# Reshaping a minibinder against a Bacillus transglycosylase

The target is a transglycosylase from Bacillus, and the sequence used here may represent only one of its domains. The site combines a helical surface, where nonpolar side chains lie among charged ones, with a neighboring patch from earlier in the chain. The binder is a helical miniprotein of 65 residues.

Target sequence: MATEHQTCVCDHCGTKFHIKGCSKVRKYDNGGRRHYIKCPRCQTEYRSYYTNEKIRRMQQKVKKLTVLRLKAQAQKGIDVYKQKYTQARKELETAMLQLREEMETPRP

Starting binder: AFMRFLRRADRAKTNDQLADAFIDFWRAASSPRERRLARTGRRDHIGYFRLAGDPYAVLRLMALQ

Co-folded model of the target and the binder:
Amino acid sequence: MATEHQTCVCDHCGTKFHIKGCSKVRKYDNGGRRHYIKCPRCQTEYRSYYTNEKIRRMQQKVKKLTVLRLKAQAQKGIDVYKQKYTQARKELETAMLQLREEMETPRP
Amino acid sequence: AFMRFLRRADRAKTNDQLADAFIDFWRAASSPRERRLARTGRRDHIGYFRLAGDPYAVLRLMALQ
């Protein structure tokens, strides 16, 4: 039996809705994307995060390292990828904060 | 169960697919070794999705409780 566990309450209209199916992507001319959630009742948008091609590649690298860490722990009992994961995670965090700042800074 | 998770995670194209693979592994993990691996992976996946700013995946992983 499927259970609906991923819900939230819209801050604007109070409607309880399932997040799956309400996630949207807006694409910009510069290759940037805004990933957000849109209330199905009142259409209010909630900002989630921004990506570009560089960040999407970094996300894939961190994903691969996350899976490799589990594989190494299962096969060898040690976390040989911890340092590479930590560095890749730090680089991703820095890039995402910078892009968000660039996307949210008003233009003169 | 763990090898199935590895194949699904490697093939995942979206955060939804990756989260589904983790959720299914966590639910199927039955040995002490598999449960340890699932706990470690849960922590690291939640960390990844928080850095990626993906609240849906974080909420799905937390809702396993």

Nothing here has been assayed: all structures and effects on binding are computed predictions.

At the start, the binder's first helix rests against target V67, L70, K71 and A74. Its third helix runs along the same surface and reaches target R89 and E93, while its second touches target K63 and its fourth meets target I19 and K20. Each variant is built on the running best, initially the starting binder, and compared with it. All changes are to binder residues.

1. The first change is P55→L, in the fourth helix, where the proline only grazes target I37 and S48. Relative to the running best, predicted binding deteriorates. The variant cannot be placed on the target with confidence, so there are no reliable contacts to explain the result. The starting binder is kept.

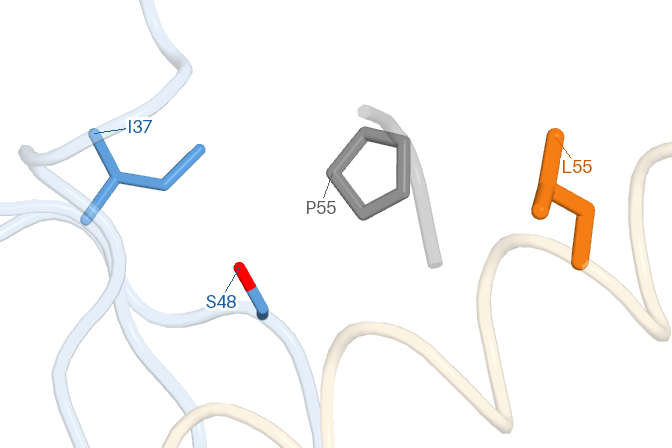
P55→L near target I37 and S48, overlaid on the earlier design's pose, with the old side chain gray, the new one orange and target residues blue. Each close-up shows one of several predicted models, with close polar atoms joined by dashes; the text goes by what most predictions agree on, which may be fewer bonds.

2. L37→I + H45→F alters the third helix, where L37 lies against target Q73 and A74, and H45 against target T66. In the prediction, the pair seems to help, and this variant becomes the running best. Binder I37 now meets target L70 and A74, and F45 covers target V67 as well as T66, although binder F5, R33 and Y48 lose some packing. Phenylalanine plausibly suits these methyl-bearing side chains better than the more polar histidine, but this comparison cannot divide the credit between the changes.

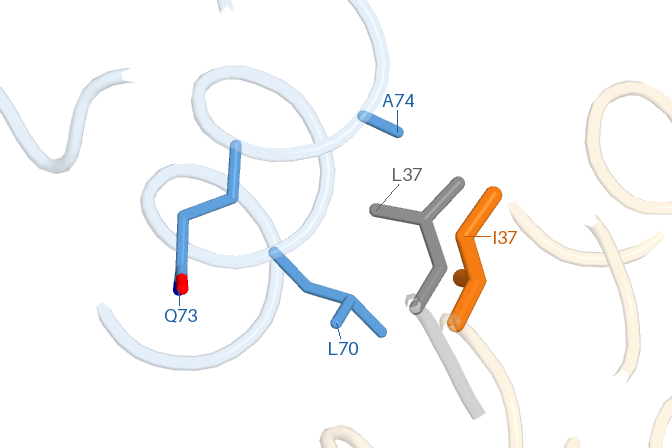
L37→I with target L70, Q73 and A74.

3. L6→Y puts an aromatic ring in the first helix, where leucine rests on target K71. The variant's modelled grip on the target neither tightens nor loosens. Tyrosine keeps that contact and reaches target V67, while binder F45 picks up target L70. The added contact brings no evident benefit, and leucine stays.

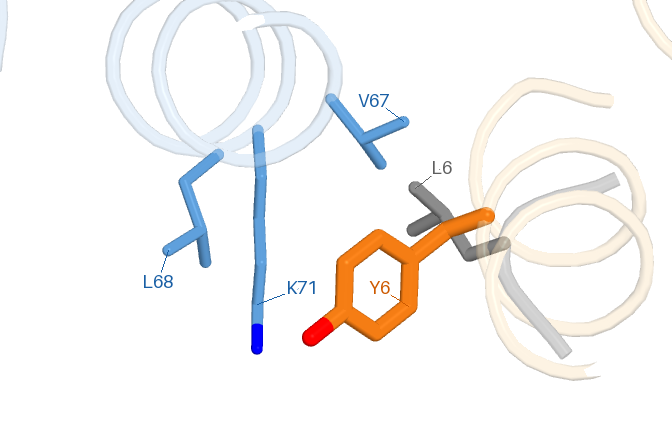
L6→Y with target V67, L68 and K71.

4. Y56→D replaces a fourth-helix tyrosine, which leans on target I19, with a short acidic side chain. The prediction is that this is likely a large improvement, and it is carried forward. The binder shifts its pose: D56 still touches target I19, but also packs against target H5 and forms hydrogen bonds with H5 and the backbone of Q6. Binder L59 and R60 reach target Q6 and T3 respectively, and binder L51 gains a backbone hydrogen bond to target Q59, while the one between binder A12 and target K63 disappears. The gain probably comes from engaging the target's N-terminal loop, whose polar groups suit a compact hydrogen-bond acceptor.

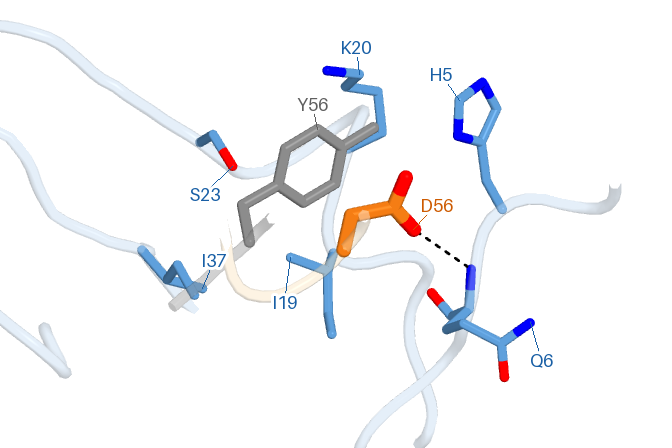
Y56→D with target H5, Q6, I19, K20, S23 and I37.

5. L51→D + L59→V changes two leucines. L51, in the third helix, lies against target R89, L92 and E93 and makes the backbone bond to Q59; L59, in the fourth, touches target Q6. This variant is flagged as probably binding far more loosely than the running best, and it is dropped. D51 forms a salt bridge with target R89 but gives up the leucine's contacts. V59 still touches target Q6, though binder R60 loses its packing on target T3 and E4. Lost nonpolar contact at position 51 is a plausible cause, but either change could contribute.

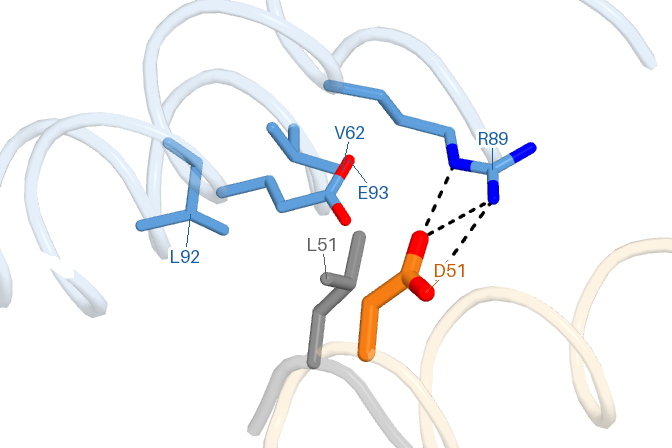
L51→D with target V62, R89, L92 and E93.

6. R43→E + L59→A reverses a positive charge in the third helix that sits close to target R69, and shortens the leucine on target Q6. Computed binding deteriorates, so neither change is kept. E43 finds no lasting partner, while A59 still reaches target Q6. Some contacts appear along the third helix, but binder I37 leaves target L70 and binder R60 again stops packing on target T3 and E4. Any relief of charge repulsion appears to be outweighed, perhaps because a smaller residue at 59 supports the loop contacts less well.

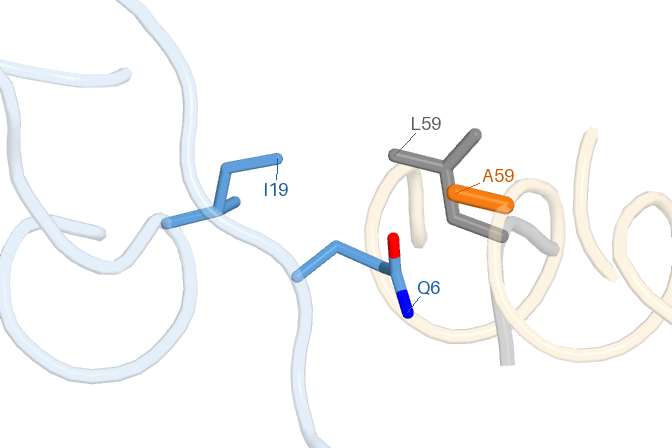
L59→A with target Q6 and I19.

7. F45→M + R60→L replaces the ring lying on target T66 and V67, along with the fourth-helix arginine that contacts target T3 and E4 and hydrogen-bonds to the T3 backbone. The changes seem to hurt predicted binding badly and are discarded. M45 only brushes target T66, and L60 retains just the contact with target E4. Separate parts of the interface are thinned at once, so neither change can take the blame alone.

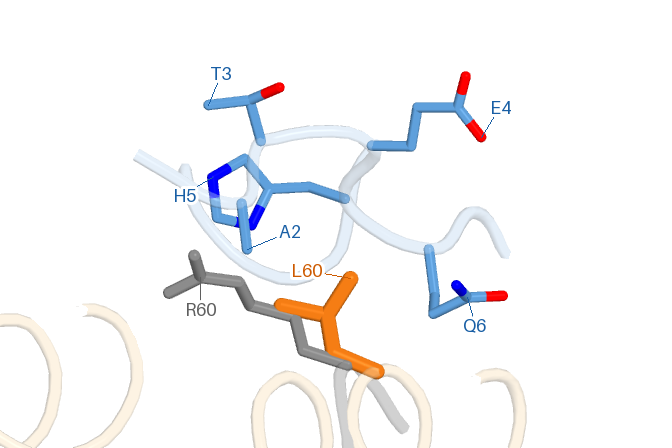
R60→L with target A2, T3, E4, H5 and Q6.

8. I37→L restores the original residue where isoleucine touches target L70 and A74. The predicted grip is about as firm as before, and isoleucine stays. Leucine keeps both contacts and adds target Q73, while binder L64 meets target T3. Either aliphatic side chain appears to serve, which suggests that H45→F supplies most of the gain in variant 2.

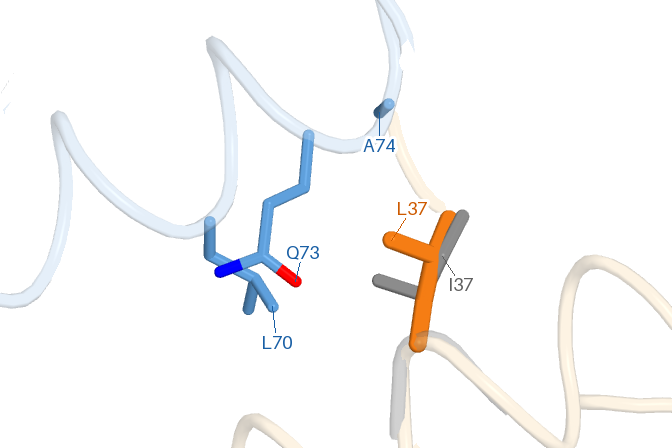
I37→L with target L70, Q73 and A74.

9. L51→K puts a positive charge in place of the leucine lying against target R89, L92 and E93. By computation this is likely a setback, and leucine is retained. Lysine forms a salt bridge with target E93 and still packs on R89, but brings like charges together there and loses target L92. Among other rearrangements, the salt bridge between binder D44 and target R69 breaks. Together with variant 5, this suggests that the patch prefers a nonpolar partner for L92 and the hydrocarbon stems of its charged residues.

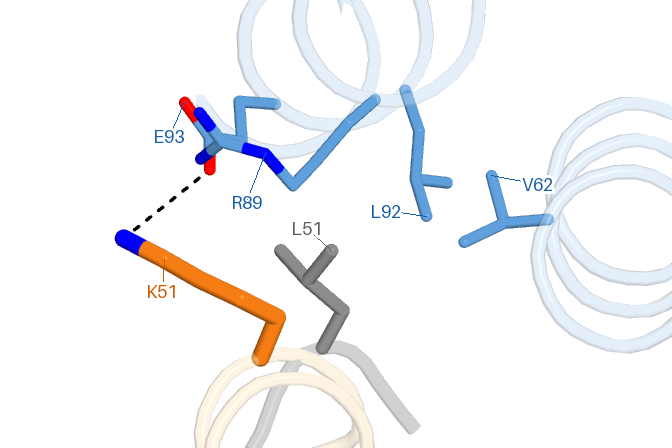
L51→K with target V62, R89, L92 and E93.

10. L18→E introduces an acid in the second helix, where leucine rests against target K63. The prediction marks it as probably looser than the running best, and it is set aside. Glutamate keeps the packing and adds a salt bridge to that lysine, while binder R60 loses its packing on target T3. The local contacts do not explain the decline; one possibility is that the ion pair fails to repay the cost of drawing a carboxylate partly out of water.

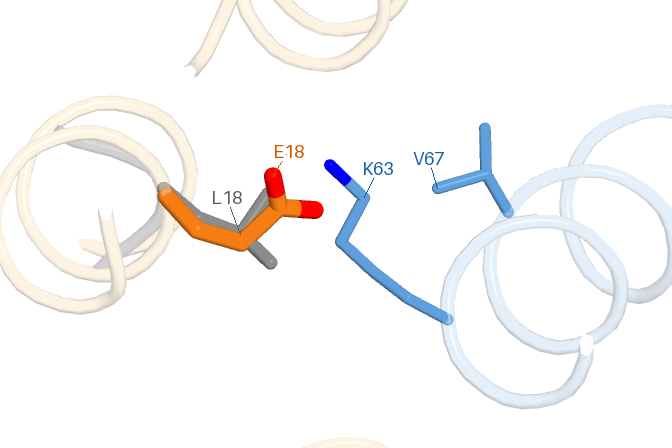
L18→E with target K63 and V67.

11. R60→L is now made alone, removing the arginine that lies on target T3 and E4 and bonds to the T3 backbone. Relative to the running best, modelled binding deteriorates, so arginine stays. Leucine touches target T3 and H5, but its side chain cannot donate a hydrogen bond, which may account for the loss. The decline is smaller than in variant 7, implying that F45→M does harm of its own there.

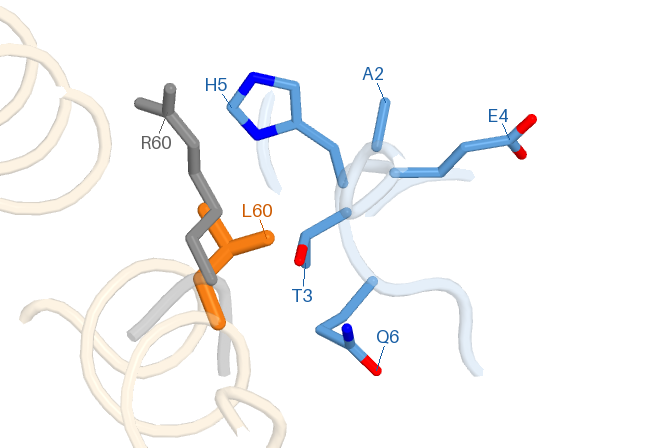
R60→L beside target A2, T3, E4, H5 and Q6.

12. L18→V + A63→L shortens the leucine on target K63 and enlarges a fourth-helix alanine that skims target A2. The pair seems to do nothing to predicted binding and is not adopted. V18 makes only glancing contact with target K63, as does binder L63 with target Q6. Binder R27 gains packing on target A2 and a hydrogen bond to T3. Small losses and gains may cancel, or both changes may simply be tolerated.

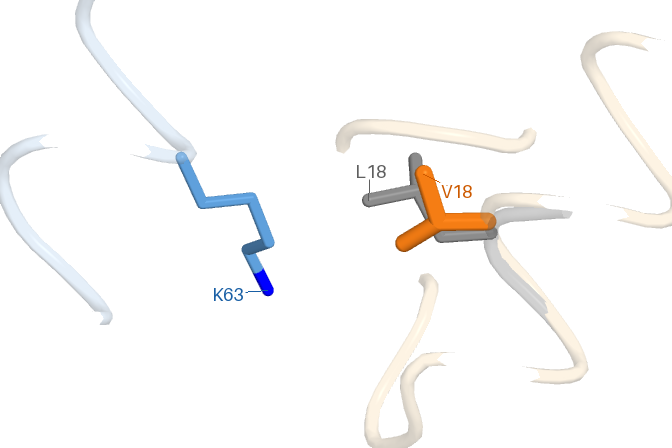
L18→V with target K63.

13. P55→L is made on the present running best, in which the proline lightly touches target I19 and I37. The computed grip tightens, and this variant becomes the running best. Leucine settles against target I19 and R47, probably filling space that proline leaves open. The same change is unfavorable in variant 1, so its value depends on the rest of the binder. The shift in pose that accompanies Y56→D is a plausible reason for the difference.

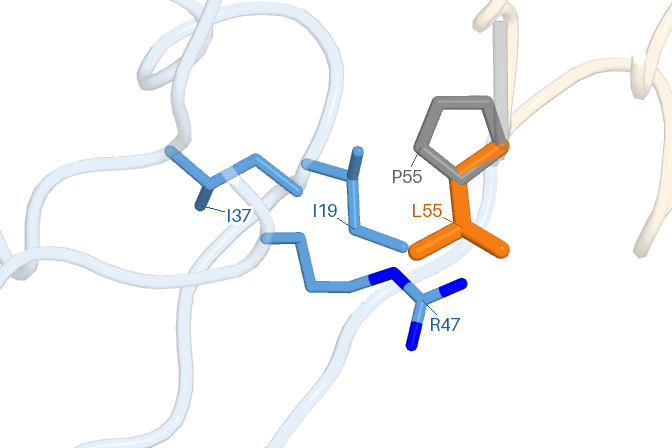
P55→L with target I19, I37 and R47.

14. F5→A removes a first-helix ring that now only brushes target L70. For predicted binding this is likely a wash, and phenylalanine stays. Alanine makes no persistent contact, and binder F2 and A9 lose packing, but binder M3 reaches target Q75 and binder L6 reaches target L70 and Q75. The helix appears able to trade some contacts for others.

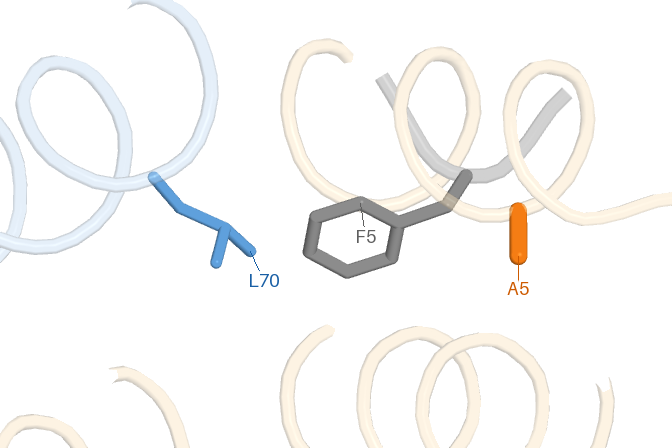
F5→A with target L70.

15. T14→S + L55→I changes a loop threonine with no stable target contact and the leucine lying on target I19 and R47. The variant is flagged as probably indistinguishable from the running best in computed binding, and it is not carried forward. S14 likewise has no steady partner. I55 keeps target I19 but not R47, and the backbone hydrogen bond between binder G53 and target Y49 is lost. A sizeable aliphatic side chain against target I19 may be enough here.

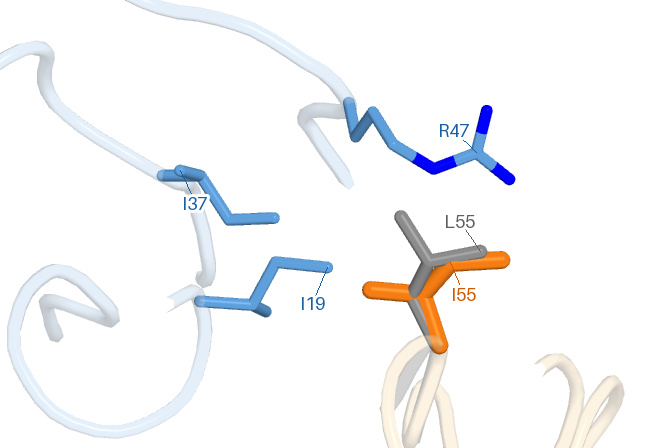
L55→I with target I19, I37 and R47.

16. F45→N substitutes a small polar amide for the ring covering target T66 and V67. Predicted binding deteriorates sharply, and phenylalanine is kept. No reliable placement of the binder emerges, so new contacts cannot be assigned. Taken with the histidine and methionine variants, the result suggests that this surface needs a broad, nonpolar ring.

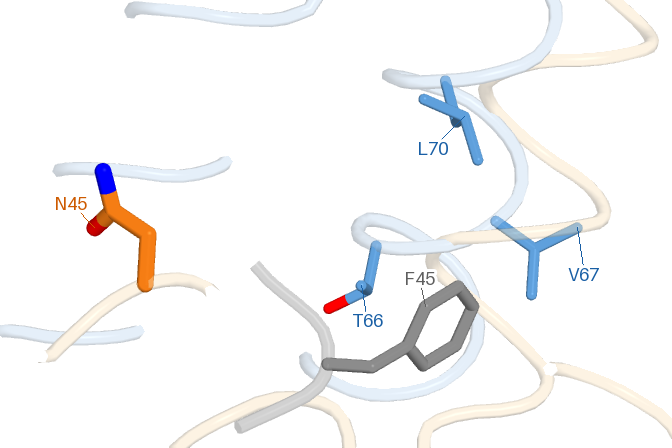
F45→N near target T66, V67 and L70, overlaid on the earlier design's pose.

17. L55→P + L59→A restores proline where leucine meets target I19 and R47, and trims the leucine on target Q6. The pair seems to hurt greatly in the prediction and is rejected. P55 touches target I19 and I37 but not R47, and A59 still touches target Q6. These modest differences do not fully explain so large a loss. Undoing variant 13 presumably accounts for part of it, and the smaller side chain at 59 may add the rest.

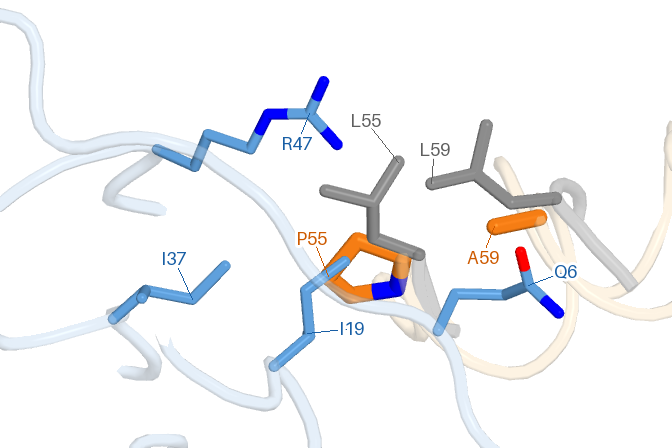
L55→P + L59→A with target Q6, I19, I37 and R47.

The best design overall is variant 13, which carries L37→I + H45→F + P55→L + Y56→D. It is predicted to bind far better than the starting binder, and its interface is modelled with confidence.

Final binder: AFMRFLRRADRAKTNDQLADAFIDFWRAASSPRERRIARTGRRDFIGYFRLAGDLDAVLRLMALQ

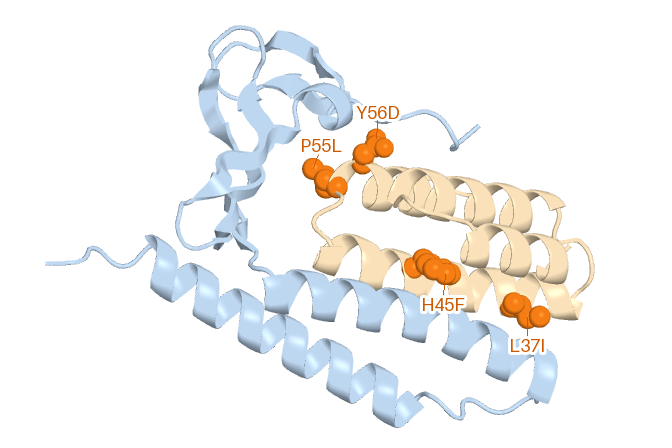
The final complex, with the target pale blue, the binder pale orange and side chains that differ from the start shown as orange spheres.

On the target's helical surface, the predictions favor nonpolar packing: phenylalanine at binder position 45 over target T66 and V67, leucine at 51 against target R89, L92 and E93, and either isoleucine or leucine at 37 beside target L70 and A74. Binder F2, L6, L18 and Y48 extend this packing, and binder D44 pairs with target R69. Positions 5 and 6 tolerate the changes tried.

Toward the target's N-terminal loop, they favor side chains that form hydrogen bonds: aspartate at 56 for target H5 and Q6, and arginine at 60 beside target T3 and E4. With that loop engaged, leucine or isoleucine at 55 suits target I19. Leucine is the safer choice at 59, although smaller residues appear there only alongside other changes.

The predictions argue against giving up the nonpolar ring at 45, replacing the arginine at 60 with leucine, or exchanging the leucines at 18 and 51 for charged residues, even where a new salt bridge forms.